Side-chain replacements in a minibinder against a Klebsiella fimbrial protein

The target was a fimbrial-type adhesion domain-containing protein from Klebsiella, possibly a single domain of it, with this sequence: MRIIASPAIITLFTAISSSLPTYAADVTLYINGDIVASSCTVENNGMYNIDLGHNIPSRRLNAANSYSTWTEFYVTLSHCPVGTSRVTAHFTGPLDGTNPNLYANVSSPDSSRNVAIELQRITGSVNAGSGKSIAVDVDNNRQAIFDMRARIFSVTGGATAGHISAMVVMNFTYN

The starting design was a 76-residue minibinder: MELELFKIFAFIFGNDDNELPIVLGVGLKVKPKKEMTEEDFEKAFKIIEKYKKSNPQYKDFFELMLKKLEKIRKKN

Backbone model:
């Protein structure tokens, strides 16, 4: 005599819903980025040395507004980054006081007198005097090429024998 | 000719990746120094000052050279 069978075992399964694991999702935030250079690489070891002539006859520079033949040269920027599509060159240098579109022949006792240096872009014959800017597109080879020419120019004529040299800086900006 | 001036010019403006120094002349061959000692800097300042005094019409360009050379010196 004593029937105590408790049928309460089924009620314990209602606690199952409280045992669901709360997954803390590990959020790993990877923030990656590159600082992308917009600049190209200037070739030619960081400078250009342009020889304006061999055998310039003195008579060629005797008349007012006389000049030598053109010397062509190419300034090449390479490895232009993706997203750089246009390069602008800004020209700076000492100006010739007789023609502001001409670069000065820097004075010394050995300098040729009555001469200056004219610099142009070949395409369109565009003057590249101090304070001027010229823009070119980046090509399919990731290069920007400035087709340039320079000559000796005598505004007054009467060029004298002597040293001929000018300093020009190209400063590049990228778009 | 003042090869030292053009070497200093090429050093100054060749020290910035966005600048290209160009020397245009007859028979001139310039090779920039890659590094400068303190003695080289002092000599270069004196040479630029000399040319600035004898070429007052180009004063602004030589003053630009002096400013840039001092900035390079301070990095070193």
């Amino acid at each position: 005599m004593r029937i105590i069978a408790s049928p309460a075992i089924i009620t314990l399964f209602t606690a199952i819903s409280s045992s669901l694991p709360t997954y803390a999702a590990d959020v790993t935030l990877y923030i990656n980025g590159d600082i992308v250079a917009s600049s190209c690489t200037v070739e030619n070891n960081g400078m250009y040395n342009i020889d304006l002539g061999h055998n310039i006859p003195s008579r060629r520079l005797n008349a007012a507004n006389s000049y030598s033949t053109w010397t062509e040269f190419y300034v090449t920027l390479s490895h232009c980054p993706v997203g750089t599509s246009r390069v602008t060159a800004h020209f700076t240098g000492p100006l010739d006081g007789t023609n502001p579109n001409l670069y000065a022949n820097v004075s010394s006792p050995d300098s040729s007198r009555n001469v200056a240096i004219e610099l142009q872009r070949i395409t369109g014959s565009v003057n590249a005097g101090s304070g001027k800017s010229i823009a070119v597109d980046v090509d399919n080879n990731r290069q920007a090429i400035f087709d340039m020419r320079a000559r000796i120019f005598s505004v007054t004529g009467g060029a004298t024998a002597g040293h001929i040299s000018a300093m020009v800086v190209m400063n590049f900006t990228y778009n | 000719m003042e090869l030292e001036l053009f070497k200093i010019f090429a050093f100054i403006f060749g020290n910035d990746d966005n600048e290209l120094p160009i020397v245009l002349g007859v028979g001139l061959k310039v090779k920039p120094k890659k590094e400068m000692t303190e003695e080289d800097f002092e000599k270069a300042f004196k040479i630029i000052e000399k040319y600035k005094k004898s070429n007052p019409q180009y004063k602004d360009f030589f003053e630009l050279m002096l400013k840039k050379l001092e900035k390079i010196r301070k990095k070193n």

All structures and binding outcomes here were computed rather than measured.

Binder residues 19 to 25 formed a strand between two target segments, hydrogen-bonding to the backbone of Y48, I50 and L52 on one side and A166, V168 and M170 on the other. The binder's L20, I22 and L24 lay among hydrophobic target side chains. Its helices placed F6, F9, F13, F61 and F62 over the target surface around M167 and V169. Each step modified the baseline, the best design up to that point, and every replacement refers to the binder.

Step 1. E2I/G25P/F61H altered E2, which grazed target S108; G25, whose backbone bonded to target I50 and L52; and F61, which rested on target G93, P94 and M167. Predicted affinity fell sharply, and no reliable pose emerged. Proline lacks a backbone amide hydrogen and may have broken the strand pairing, although its effect was not isolated.

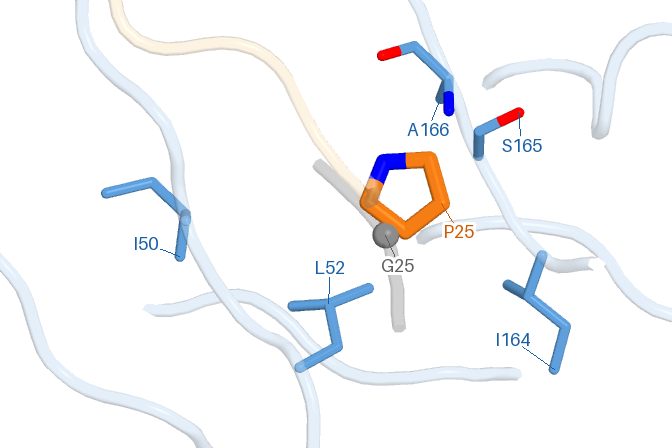
G25P laid onto the earlier pose, with the old residue gray, the new one orange, and target residues including I50, L52 and S165 blue. Throughout, dashed lines are the polar contacts of just the one model drawn; the description keeps to bonds found in a majority of the models.

Step 2. V26N replaced a loop valine that touched target I164 and bonded to it backbone to backbone. Predicted affinity stayed about level, and the baseline stood. Asparagine kept both interactions and added a side-chain hydrogen bond to the same target backbone, suggesting that this position did not need to be hydrophobic.

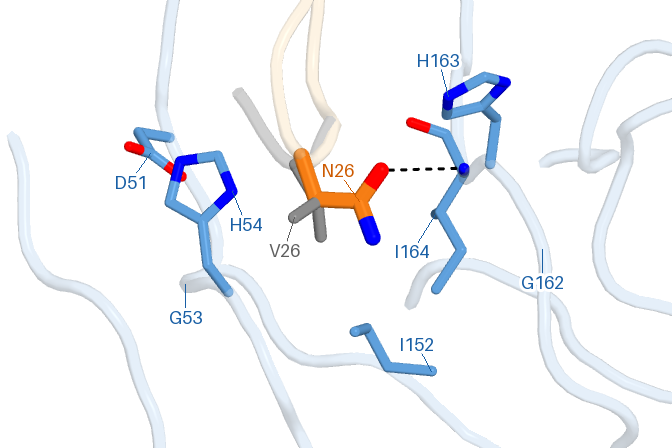
V26N with target D51, H54, H163 and I164.

Step 3. V26I enlarged the same valine beside target I164 by one carbon. This was predicted to weaken binding greatly, and the binder could not be placed with confidence. A larger side chain branched close to the backbone may have crowded the end of the strand, but no contacts were available to confirm that.

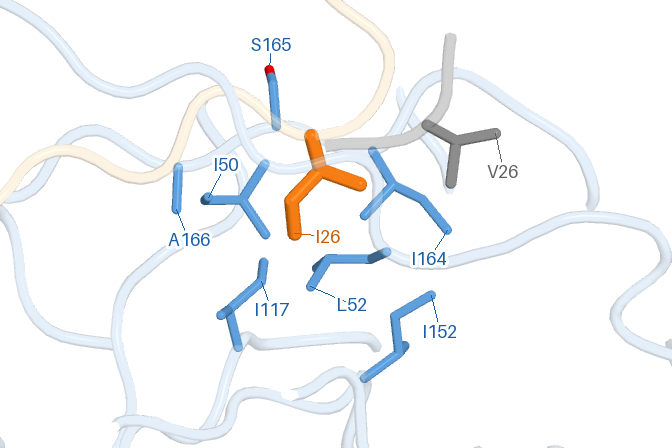
V26I laid onto the earlier pose, near target L52, I152 and I164.

Step 4. F9H/V23I/Y58N changed F9, which covered target M167, V168 and V169; V23, which touched target M47 and paired with Y48 and I50; and Y58, which lay against target P94 and A104. The combination was expected to reduce affinity severely, and it gave no trustworthy pose. A polar histidine on a hydrophobic patch was a plausible cause, though this step alone could not separate the replacements.

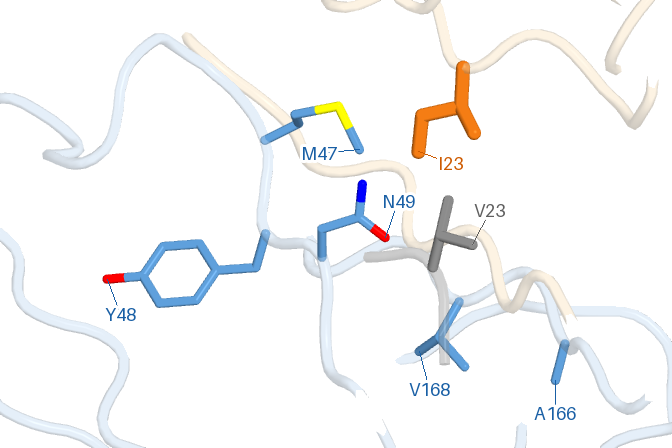
V23I laid onto the earlier pose, beside target M47, Y48 and N49.

Step 5. F6K/E19K/V26A replaced residues that contacted target S165 and M167, V169, and I164, respectively. Predicted affinity fell steeply. K19 gained a hydrogen bond to target N171, but K6 only skimmed the target, and A26 lost the backbone bond to target I164. Those losses probably outweighed the new polar contact.

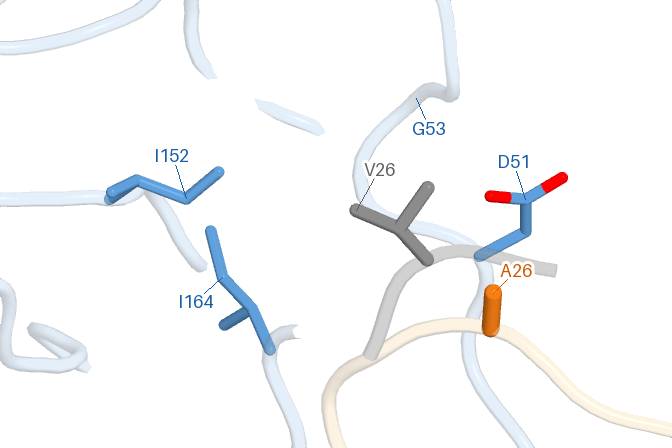
V26A with target D51, G53, I152 and I164.

Step 6. Y58N alone removed the ring lying against target P94 and A104. It was predicted to strengthen binding and became the baseline. Asparagine still touched target P94 and now hydrogen-bonded to the backbone of L95, so a short polar group apparently suited this target loop better. That also made Y58N an unlikely culprit in step 4.

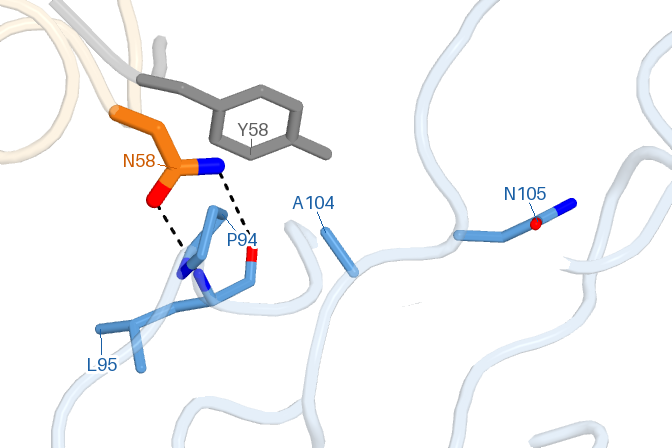
Y58N with target P94, L95, A104 and N105.

Step 7. F6S/F13I/L24Y altered F6, then on target V106, S165 and M167; F13, on target V169; and L24, nestled among target I50, L52, F73, I117 and V168. Predicted affinity dropped far below the baseline, with no dependable pose. Tyrosine may have been too large and polar for the leucine's pocket, and the loss of both phenylalanines may have contributed.

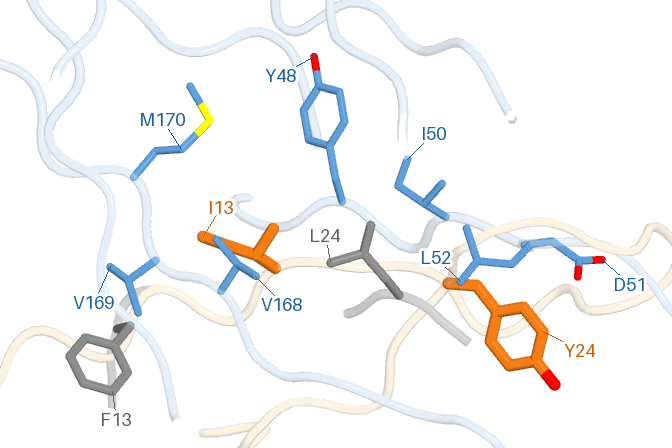
L24Y and F13I laid onto the earlier pose, with target I50, L52, V168 and V169.

Step 8. V23I alone changed a residue whose backbone paired with target Y48 and I50. Expected affinity hardly moved, and the replacement was set aside. Isoleucine preserved the pairing and touched target M47. Its apparent harmlessness left F9H as the main suspect in step 4.

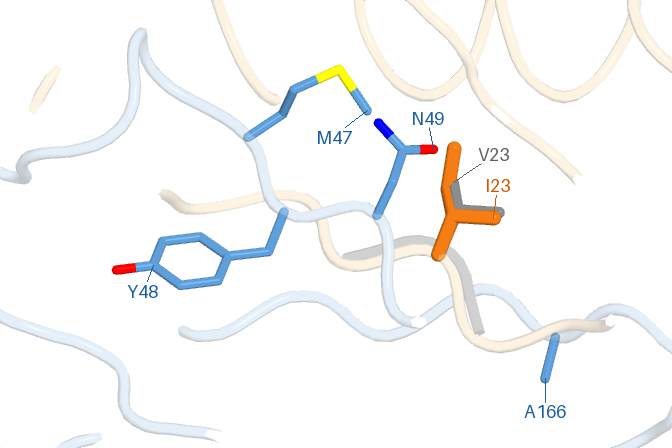
V23I with target M47, Y48, N49 and A166.

Step 9. V26K put a charged side chain where valine had met target I164. Binding was predicted to remain much the same, so valine stayed. Lysine gave up the packing but kept the backbone bond. As with asparagine, that bond seemed more important than hydrophobicity, which suggested that isoleucine's trouble had been its shape.

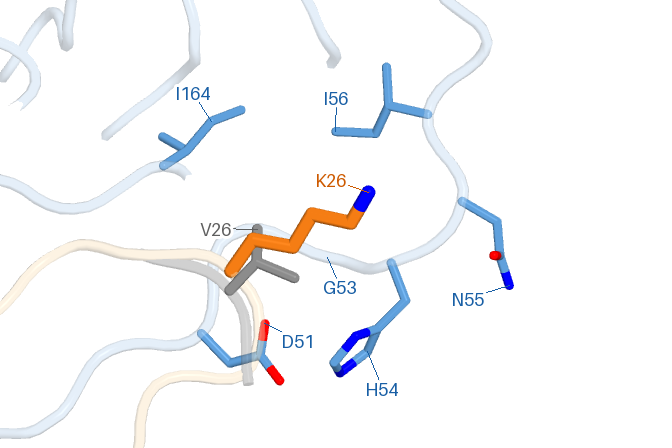
V26K with target D51, H54, I56 and I164.

Step 10. F13M/G25Q/V26A replaced the ring on target V169, the glycine paired with target I50 and L52, and the valine on target I164. Together they were expected to reduce affinity greatly. Yet M13 still touched target V169, the backbone bonds survived, and Q25 reached target N49 and S165. A26 lost its packing, but so had K26, so the contacts did not explain the fall.

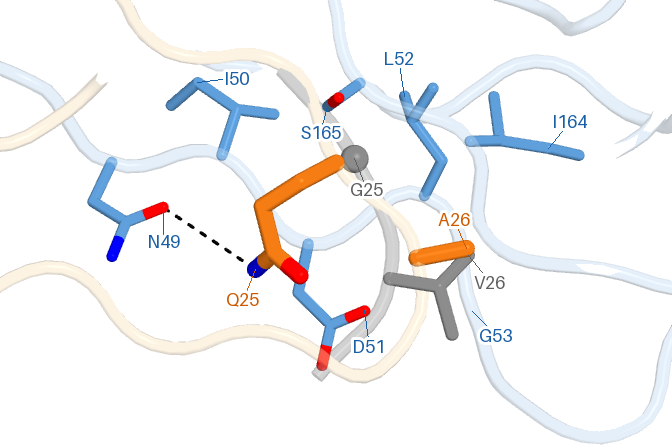
G25Q and V26A with target N49, I50, L52, I164 and S165.

Step 11. G25S gave a small side chain to the glycine paired with target I50 and L52. Predicted affinity rose, and G25S joined Y58N in the baseline. Serine kept the pairing and rested against target S165, while binder E2 gained a hydrogen bond to target H163. The serine probably filled a small gap without disturbing the strand.

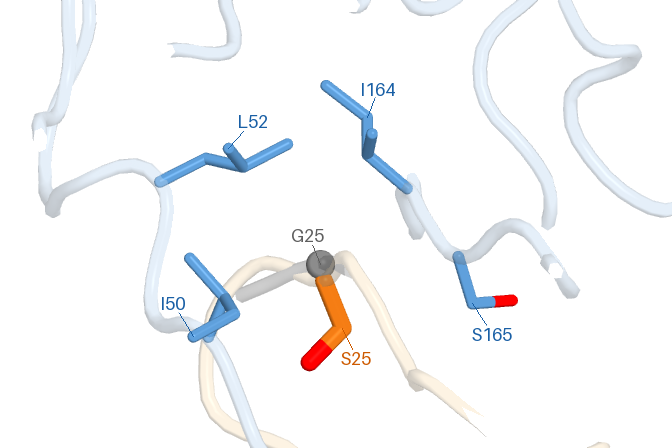
G25S with target I50, L52, I164 and S165.

Step 12. F6E/F62Y/E63D changed F6, on target V106 and S165 to M167; F62, on target M167; and E63, which had no lasting target contact. Predicted affinity was essentially unchanged, and none was kept. E6 hydrogen-bonded to target S165, Y62 made only glancing contact, and binder E2 lost its hydrogen bonds. Binder L5 now covered target V106 and M167, perhaps compensating for the lost ring contacts.

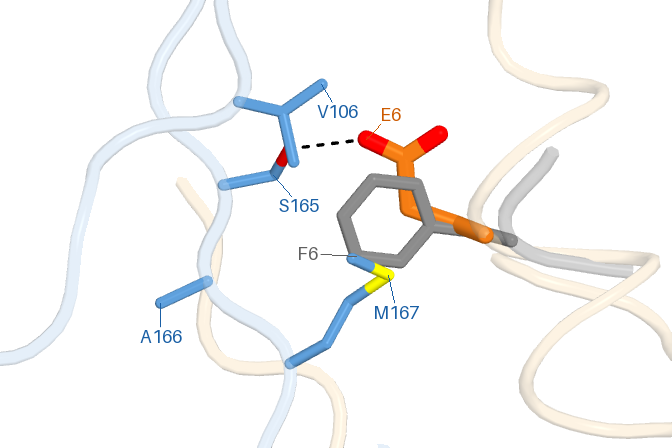
F6E with target V106, S165, A166 and M167.

Step 13. V30I enlarged a loop valine that touched target M47 and bonded through its backbone to target N49. The replacement was predicted to weaken binding and was discarded. Both interactions persisted, so the contacts offered no clear reason.

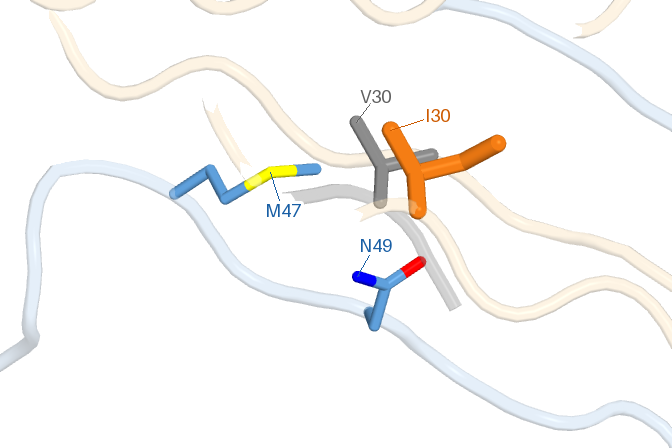
V30I with target M47 and N49.

Step 14. Q57K replaced a glutamine that hydrogen-bonded to the backbone of target L95. Expected affinity held steady, and the baseline remained. Lysine lost the bond and merely brushed target G97, implying that the bond had contributed little.

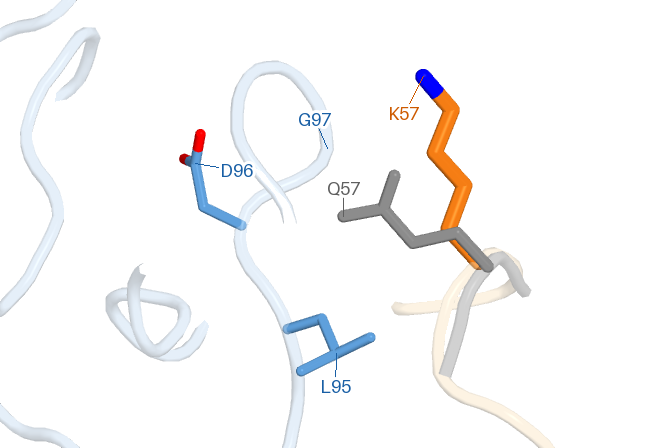
Q57K with target L95, D96 and G97.

Step 15. V23I returned on the baseline containing S25, where valine touched target M47 and paired with Y48 and I50. No real change in binding was predicted, and it was not adopted. The pairing held while the contact with target M47 lapsed, which suggested that this position worked mainly through its backbone.

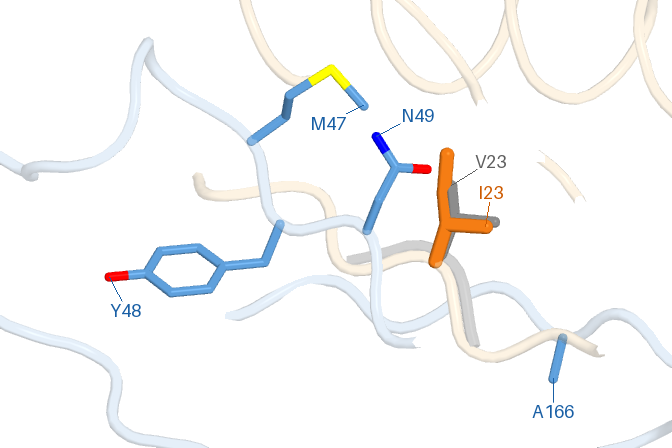
V23I beside target M47, Y48, N49 and A166.

Step 16. E2Q/F13Q/S25D altered E2, hydrogen-bonded to target S108 and H163; F13, on target V169; and S25, in the paired strand beside target S165. Predicted affinity plunged, and no convincing pose was found. A charge within the strand, a polar group against the target valine, or altered bonding at position 2 could each have contributed.

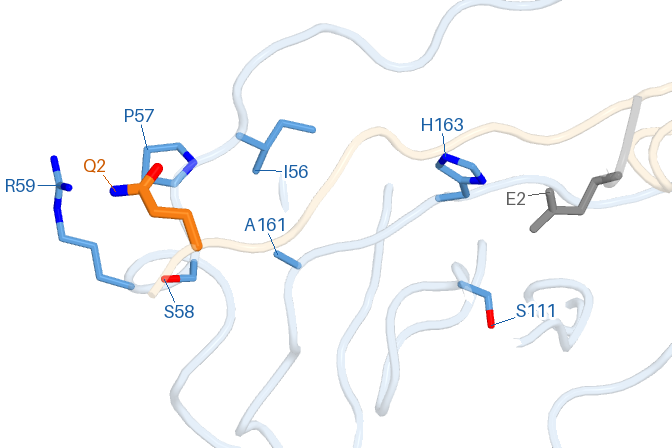
E2Q laid onto the earlier pose, near target R59, S111 and H163.

Step 17. F61E substituted an acid for the ring covering target G93, P94, M167 and V169. It was expected to reduce affinity and was not carried forward. Glutamate still met target G93 and P94 but no longer reached M167 or V169, whose hydrophobic side chains probably favored a broad nonpolar partner.

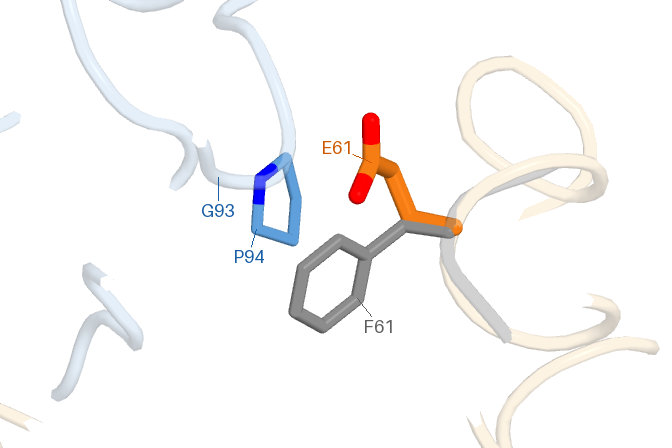
F61E with target G93 and P94, the old binder laid onto the new pose.

Step 18. N15Q/V23I/F61W changed N15, which had no stable target contact; V23, beside target M47; and F61, over target G93, P94, M167 and V169. The set was expected to enhance affinity and became the baseline. Tryptophan kept the old ring's contacts and extended to target T92, while Q15 stayed off the interface and I23 kept its pairing. The larger ring was the likeliest contributor, but it was never tested alone.

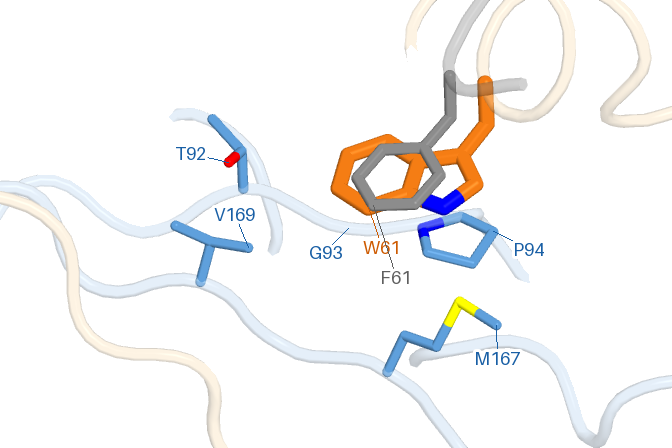
F61W with target T92, G93, P94, M167 and V169.

The best design carried N15Q/V23I/G25S/Y58N/F61W. Its interface was modelled with confidence, and its predicted binding was far stronger than at the start. Its sequence was: MELELFKIFAFIFGQDDNELPIILSVGLKVKPKKEMTEEDFEKAFKIIEKYKKSNPQNKDWFELMLKKLEKIRKKN

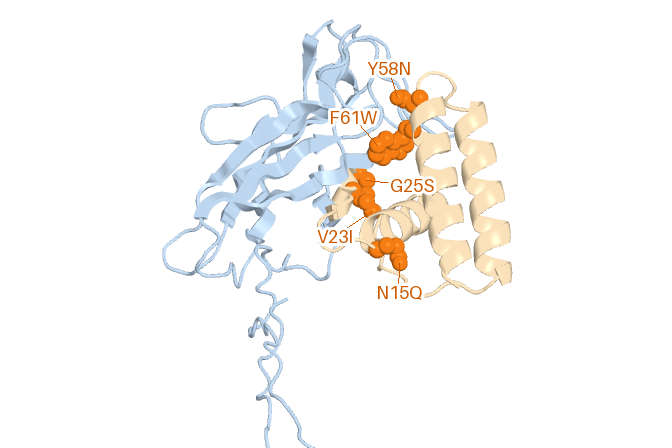
The final complex, with the target pale blue, the binder pale orange, and side chains that differ from the start as orange spheres.

The predictions favored a binder strand paired on both edges, with hydrophobic L20, I22 and L24 reaching among the target's nonpolar side chains, although L20 and I22 were never varied. Position 23 accepted valine or isoleucine, and position 25 did best with a small serine. Position 26 accepted valine, asparagine or lysine, each keeping the backbone bond to target I164.

Outside the strand, the predictions favored a large aromatic residue at 61, spanning target P94, M167 and V169, and a short polar asparagine at 58 to bond with the backbone of target L95. Phenylalanines at 9 and 13 looked worth keeping, on evidence from combined replacements only, whereas F6 and F62 could be replaced in one combination. The single replacements to avoid were isoleucine at 26 or 30 and glutamate at 61. Tyrosine at 24 and proline, glutamine or aspartate at 25 remained suspect, having appeared only in combinations predicted to bind far more weakly.